Mutating a minibinder against adenosylcobinamide kinase

The target is adenosylcobinamide kinase from Oscillospiraceae, or possibly one domain of it: MTLIIGGAYSGKTDFALRKYSLNESEIIDGSDCAEDRIYSCRAIKNFHLFVQKYGIETGTELAERIYLRNPGIVIISNEIGSGIIPMEKQDRLWREETGRACCVIAKHSESVIRMCCGIPVFLKGEQDGD

The starting design is a helical minibinder of 87 residues: MSSREIFELFKEKSKEYAKNYKSEEEIEKAEREIDKQFDEYPSLINGVEVIQEFFGLEDPEELLEVIGMSKEEFKKVMEYFEKNPEN

This is the structural model for those sequences.
């Protein structure tokens, strides 16, 4: 399993395409997919929106199921829990559940990569061959 | 330099750049939000991400051009602050 995190304009998807030899059709959009697609895809983008739709109050259980059923998945998520002050209770719950899910994913992942300004930094696993 | 000092420098350079496509009112609103988000989570990487978001620097590499920093220099900055989050 692989986790790629960063801001909306960090270059996460383009990095994933190159690093993991994916084409765009192999990356499902977590904002606009059926829940069961995550268990069979090569990669998902907008995982934070997938959690918003399917993982509220169940984020750790969702993440454990993903690992058990699709341990090779590349997960691409925006960083939630930094930089935005929650205005409503549901936004706070979403941030908390996304954070919990990503912690479980990171624990099981061979690689955790933070993207900023198009630059990858490996938080866990081997650094690429710059 | 501290992460706050670097953040303030990046913000000021990006603000001057944003004057080319944002009104003074839009810039003031964006800067208030950027400062608010940084105060809540004062890491340099978060600061960079909120600058990009609220000043509309949608190309991942555009901020580096605006601040005059190479990819190699910024990668070292990222690595330093990942290892030293309290700075």
């Amino acid at each position: 399993m692989t986790l790629i995190i960063g801001g909306a304009y960090s270059g996460k998807t383009d990095f994933a395409l190159r690093k993991y030899s994916l084409n765009e059709s192999e990356i499902i959009d977590g904002s606009d997919c059926a829940e069961d697609r995550i268990y069979s895809c090569r990669a998902i983008k907008n995982f934070h929106l997938f959690v918003q739709k399917y993982g509220i109050e169940t984020g750790t259980e969702l993440a454990e199921r993903i690992y058990l059923r699709n341990p090779g998945i590349v997960i691409i998520s925006n960083e939630i829990g930094s930089g935005i002050i929650p205005m409503e209770k549901q936004d706070r719950l979403w941030r908390e559940e996304t954070g919990r899910a990503c912690c479980v994913i990171a624990k099981h992942s061979e690689s955790v990569i933070r993207m900023c300004c198009g630059i990858p930094v490996f938080l866990k696993g081997e650094q690429d061959g710059d | 330099m501290s992460s706050r000092e670097i953040f303030e420098l990046f913000k000021e350079k990006s603000k001057e750049y944003a004057k080319n496509y944002k009104s003074e009112e839009e810039i003031e609103k964006a800067e208030r939000e950027i400062d608010k988000q940084f105060d809540e989570y004062p890491s340099l990487i978060n600061g960079v991400e909120v600058i990009q978001e609220f000043f509309g620097l949608e190309d991942p590499e555009e901020l580096l051009e605006v601040i005059g920093m190479s990819k190699e220099e910024f990668k070292k900055v990222m690595e330093y602050f990942e290892k030293n989050p309290e700075n």

The site has a largely nonpolar region, where target Cys116, Ile119, Val121 and Leu123 lie on strands joined by a loop carrying Cys117, with the positively charged Arg114 alongside. Binder helices 3, 4 and 5 cover this region. The binder also reaches two other target loops, one spanning Gly7 to Gly11 and one around Gly83.

All structures and binding outcomes here come from computation rather than measurement. Each candidate carries one new mutation and is compared with the running best, which at first is the starting design.

The first candidate, E58M, is predicted to destabilize the complex. Binder Glu58 sits in a loop and rests against target Tyr9, and methionine does the same. Since the contact survives, it does not explain the result, though a charged side chain may suit this loop better than an oily one.

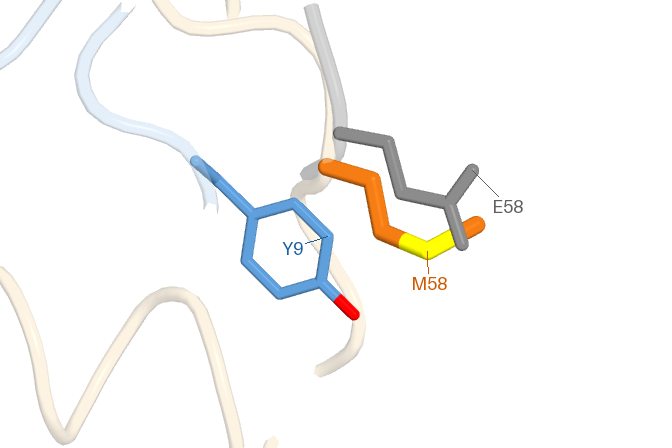
E58M is shown beside target Tyr9, with the old side chain in gray, the new one in orange and the target in blue. Only one of the repeated predictions is pictured each time, with dashes for its possible hydrogen bonds; the text counts only contacts that most of the models share.

E82A, in helix 5, is predicted to destabilize the complex greatly. Binder Glu82 forms a salt bridge with target Arg114 and lies against target Leu123. Alanine has no charge and little reach, so it probably gives up both interactions, and the variant cannot be placed reliably on the target.

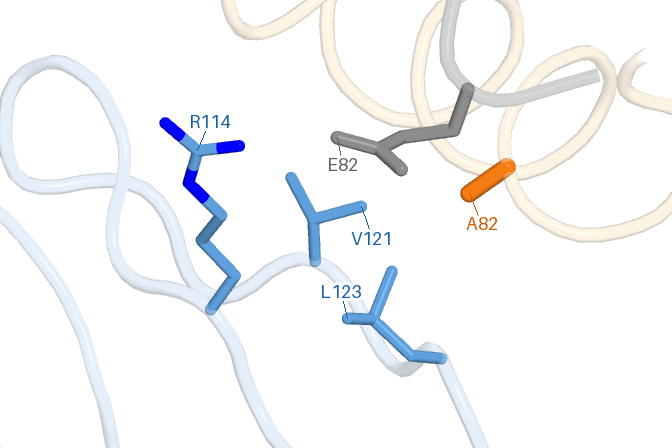
E82A is shown with target Arg114, Val121 and Leu123.

In helix 3, Q52T is predicted to be strongly destabilizing. Binder Gln52 only grazes target Tyr9 and Cys117, and the variant's position is uncertain, so the contacts offer little explanation. Threonine branches close to the backbone and generally suits helices less well than glutamine, which may contribute.

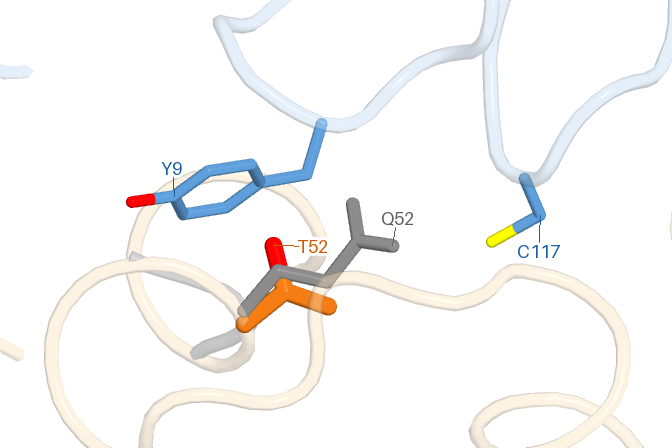
Q52T is laid onto the earlier design's pose, near target Tyr9 and Cys117.

The prediction for L64F is a less stable complex. Binder Leu64, in helix 4, touches target Cys117, whereas phenylalanine yields no dependable bound arrangement. Both side chains are hydrophobic, which suggests that the size or flat shape of the ring is the difficulty.

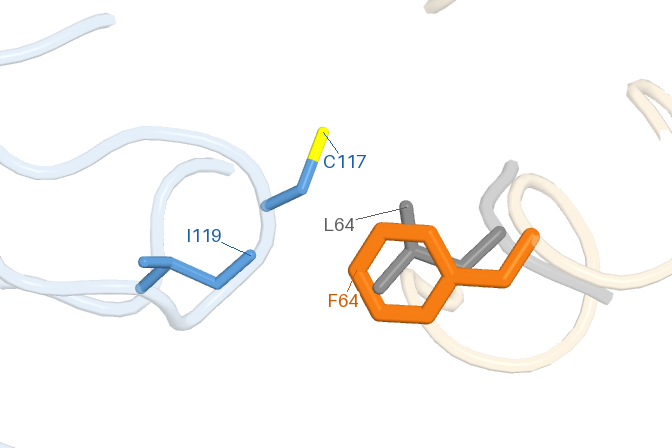
L64F appears with target Cys117 and Ile119.

Back in the binder loop, E58N is predicted to destabilize the complex. Whether asparagine keeps the glutamate's contact with target Tyr9 is unclear, because the binder's placement is doubtful. An oily and a polar replacement have now both fallen short, and their shared loss of negative charge is one possible cause.

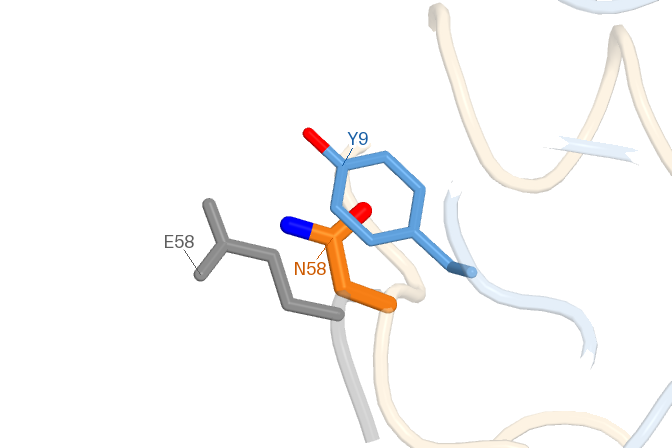
E58N is drawn next to target Tyr9.

A large destabilization is predicted for L63W. Binder Leu63 meets target Cys117 from helix 4, just as its neighbor does, and with tryptophan no trustworthy pose emerges. A space that accommodates leucine against the target loop may have no room for a double ring.

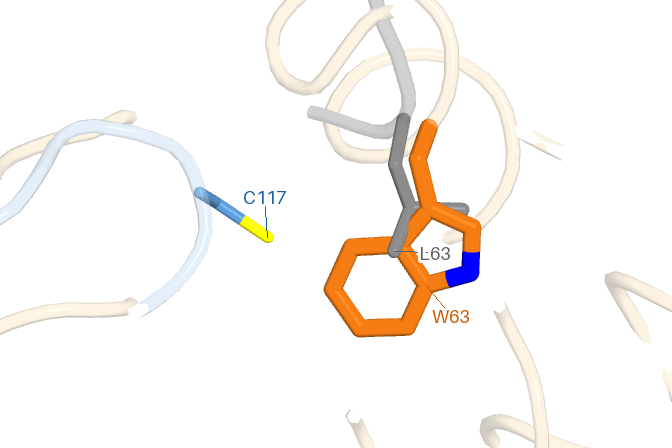
L63W is shown beside target Cys117.

L57S is predicted to leave stability about the same, and it is not carried forward. Leucine and serine at this binder loop position both merely brush target Tyr9, which may be why such different residues are tolerated. Binder Pro60 gains a contact with target Gly118, without evident benefit.

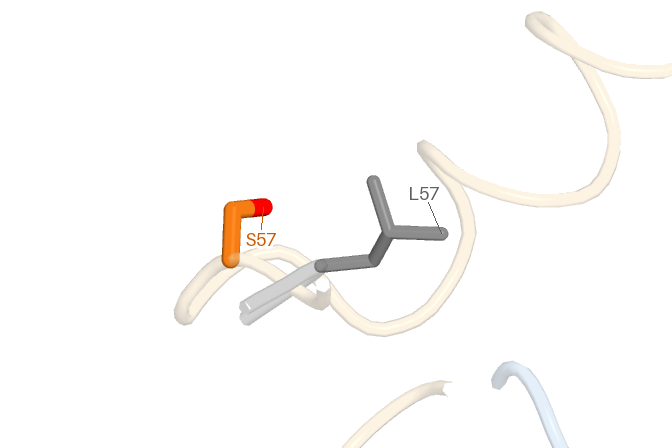
L57S is shown with no target residue close enough to draw.

Mutating the binder with E79G is predicted to destabilize the complex. Binder Glu79 leans on target Val121 from helix 5, a reminder that charged residues also have carbon atoms to pack with. Glycine makes no consistent target contact, and its flexibility may also weaken the helix.

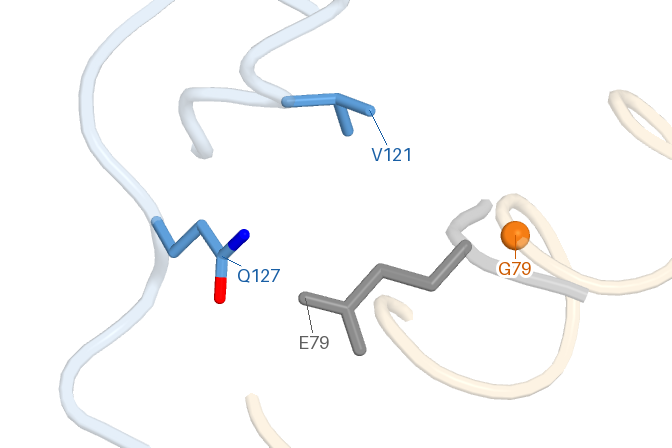
Binder mutation E79G appears with target Val121 and Gln127.

F74Y is predicted to destabilize the complex severely. Binder Phe74, in helix 5, sits against target Cys116, Cys117 and Ile119. Tyrosine adds only a hydroxyl, yet the binder no longer has a well-defined position. A plausible reading is that this nonpolar patch offers the hydroxyl neither space nor a good hydrogen-bond partner.

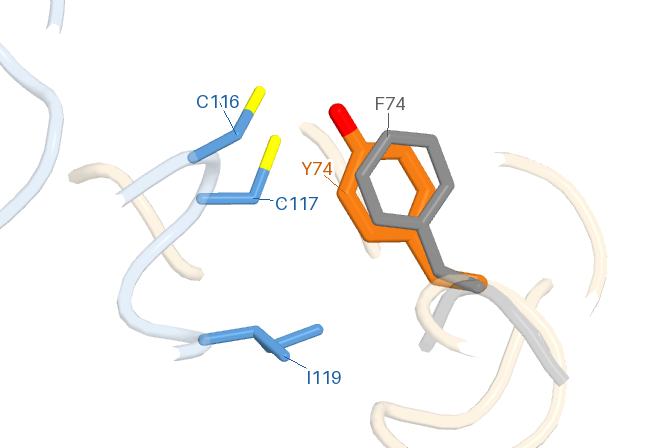
F74Y is overlaid on the earlier design's pose, with target Cys116, Cys117 and Ile119.

One helical turn along, M78A is predicted to be destabilizing. Binder Met78 spans target Cys116, Ile119 and Val121, while alanine just skims Val121. Binder Glu82 picks up a contact with that valine, but this apparently cannot replace the surface that methionine covers.

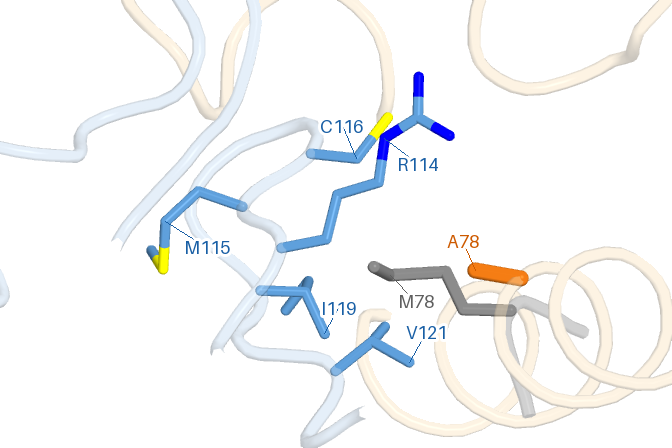
M78A is shown among target Arg114, Met115, Cys116, Ile119 and Val121.

E49D, in helix 3, is predicted to stabilize the complex, and this candidate becomes the running best. Binder Glu49 lies against target Gly7 and hydrogen-bonds to its backbone, close to the like charge of target Glu79. Aspartate retains all of this and adds a salt bridge with target Arg114. The shorter side chain seems to present the same charge in a more useful place.

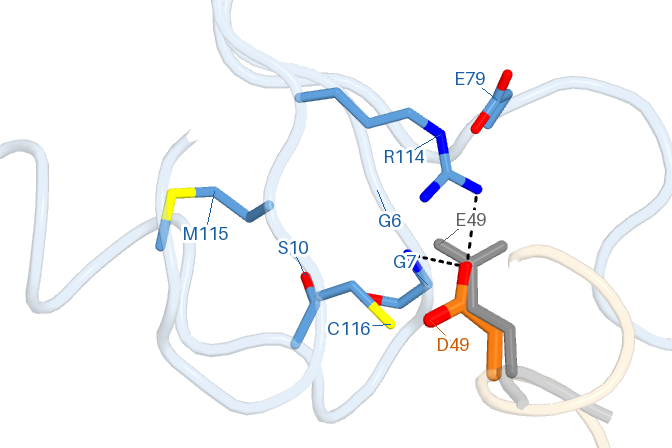
E49D is shown with nearby target residues, including Gly7, Glu79 and Arg114.

Added to that design, Q37D is predicted to stabilize the complex further and joins E49D in the running best. Binder Gln37, in helix 2, hydrogen-bonds to the backbone of target Gly83, whereas aspartate makes only glancing contact with target Gly81, Ser82 and Gly83. The salt bridge between binder Asp49 and target Arg114 also disappears. These contact changes do not account for the gain.

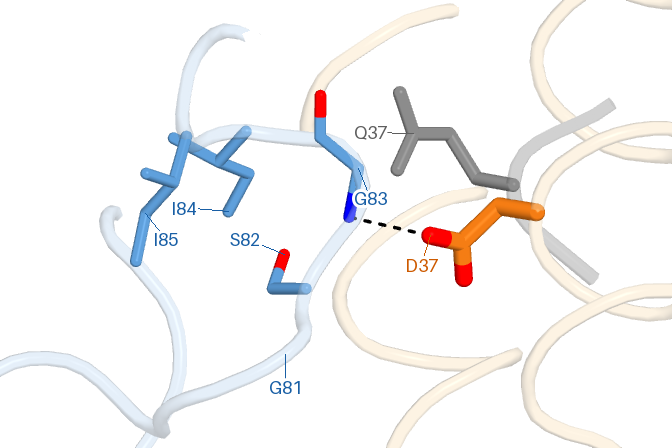
Q37D is drawn beside the target stretch from Gly81 to Ile85.

With L63E, the complex is predicted to be greatly destabilized. The mutation puts a charge where binder Leu63 meets target Cys117, and the bound arrangement becomes uncertain. Burying a carboxylate is generally costly. Taken with the tryptophan result, this suggests that the position needs both nonpolar character and moderate size.

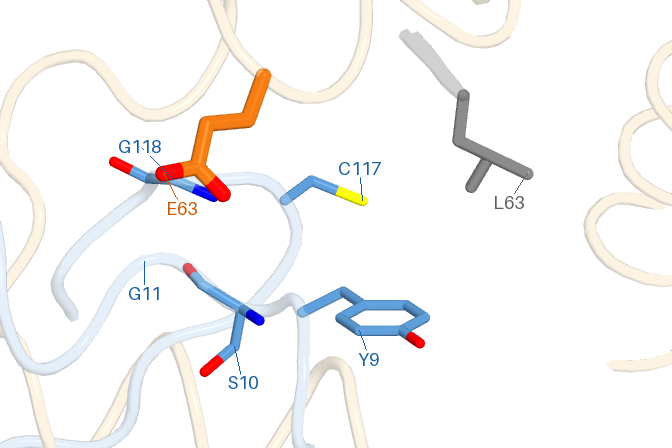
L63E is laid onto the earlier design's pose, with target Tyr9, Ser10, Gly11, Cys117 and Gly118.

N46D makes essentially no difference to predicted stability, so the running best stands. Binder Asn46, in helix 3, lightly touches target Ser82 and Arg114. Aspartate forms a salt bridge with Arg114 but also sits near the negative target Glu79. Meanwhile binder Asp49 regains its bridge to that arginine and binder Glu82 loses its own. The gains and losses may cancel, as though the acidic residues were competing for one partner.

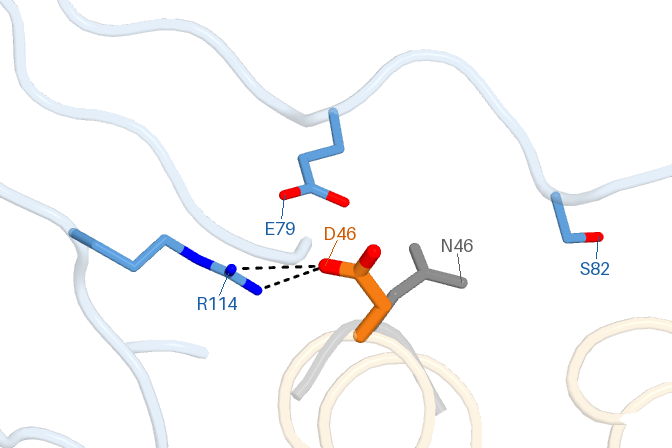
N46D appears with target Glu79, Ser82 and Arg114.

Y41F is predicted to destabilize the complex sharply. Binder Tyr41, in a loop, hydrogen-bonds to Arg95 on a target helix. Phenylalanine keeps the ring but lacks the hydroxyl, and the variant has no reliable placement. The lost hydrogen bond is the likely cause. Compare binder position 74, where the preference runs the other way: the value of a hydroxyl depends on its surroundings.

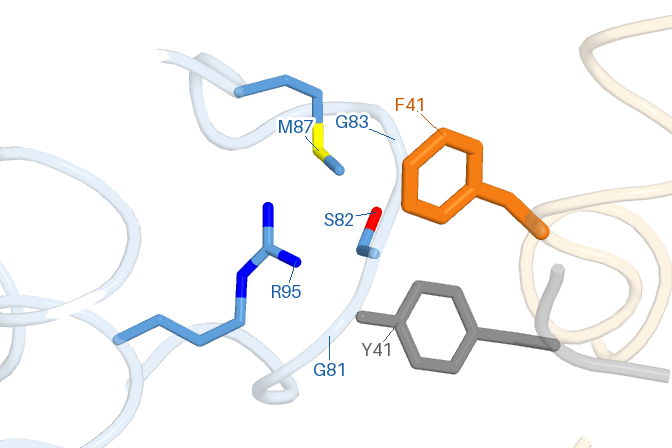
Y41F is overlaid on the earlier design's pose, with target Gly81, Ser82, Gly83, Met87 and Arg95.

In helix 3, E53D is predicted to destabilize the complex. Both the old and new side chains make only marginal contact with target Tyr9, and binder Asp49 recovers its salt bridge with target Arg114, so the contacts leave the loss unexplained. Aspartate's weaker tendency to form helices may matter at this position.

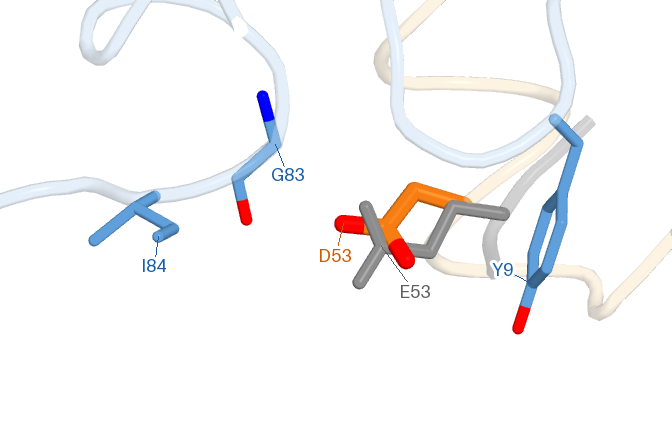
E53D is shown with target Tyr9, Gly83 and Ile84.

E58M, now made on the design carrying E49D and Q37D, is predicted to be strongly destabilizing. Binder Glu58 still rests on target Tyr9 beforehand, but this time the methionine variant cannot be positioned with confidence. The preference for glutamate thus holds in both backgrounds.

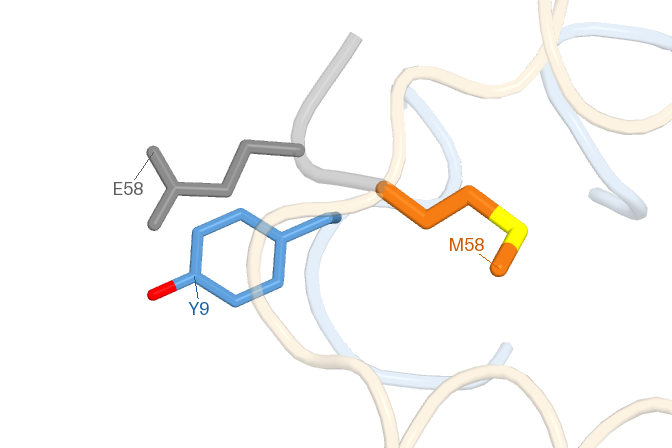
E58M is drawn beside target Tyr9.

E82L is predicted to stabilize the complex and enters the running best. Binder Glu82 gives up its salt bridge with target Arg114, while leucine lies against that arginine, keeps the contact with target Leu123 and adds target Val121. Elsewhere, binder Asp49 bridges to Arg114 again, and binder Tyr41 settles against target Arg95. Alanine also removes the charge yet fares far worse, so the benefit probably depends on a side chain large enough to cover this nonpolar surface.

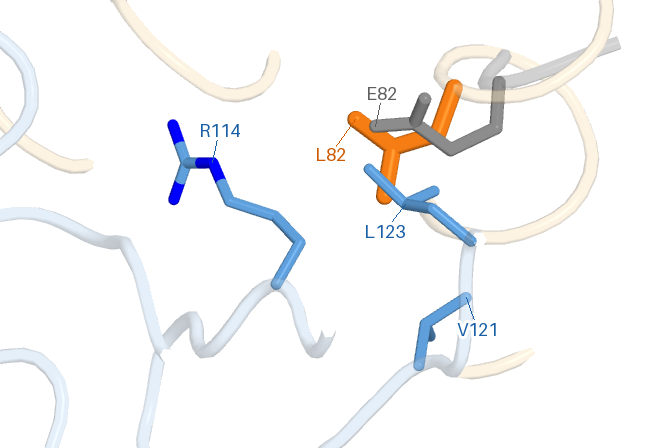
E82L is shown with target Arg114, Val121 and Leu123.

The best design overall carries Q37D, E49D and E82L. Its interface is modelled with confidence, and it is predicted to form a far more stable complex than the starting design.

Its sequence is: MSSREIFELFKEKSKEYAKNYKSEEEIEKAEREIDKDFDEYPSLINGVDVIQEFFGLEDPEELLEVIGMSKEEFKKVMEYFLKNPEN

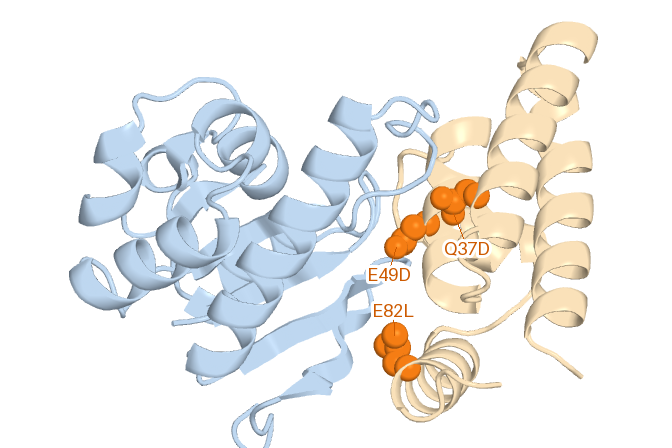
The whole final complex is shown with the target in pale blue, the binder in pale orange and the side chains that differ from the start as orange spheres.

Against this target, the predictions favor closely fitted nonpolar side chains over Cys116, Cys117, Ile119, Val121 and Leu123. On the binder, that means leucine at positions 63, 64 and 82, phenylalanine at 74 and a long side chain such as methionine at 78, with Glu79 adding contact. Binder Ile45, Val48, Pro60, Lys71 and Lys75 also line this region, and binder Phe54 meets target Gly83, though no candidate tests them.

Around that patch, the predictions favor particular polar residues on the binder: tyrosine at 41 to hydrogen-bond with target Arg95, aspartate at 49 to reach target Arg114 and the Gly7 backbone, and glutamate at 58 beside target Tyr9. They also prefer binder Asp37, Gln52 and Glu53, for reasons the contacts do not reveal, while positions 46 and 57 each tolerate the one substitution tried.

The changes predicted to be worth avoiding are bulky rings at binder positions 63 and 64, a negative charge at 63, a hydroxyl on the ring at 74, and very small residues at 78, 79 and 82. Adding another acid near target Arg114 brings no predicted gain, and the favored design pairs that arginine with a single aspartate and sets a leucine beside it.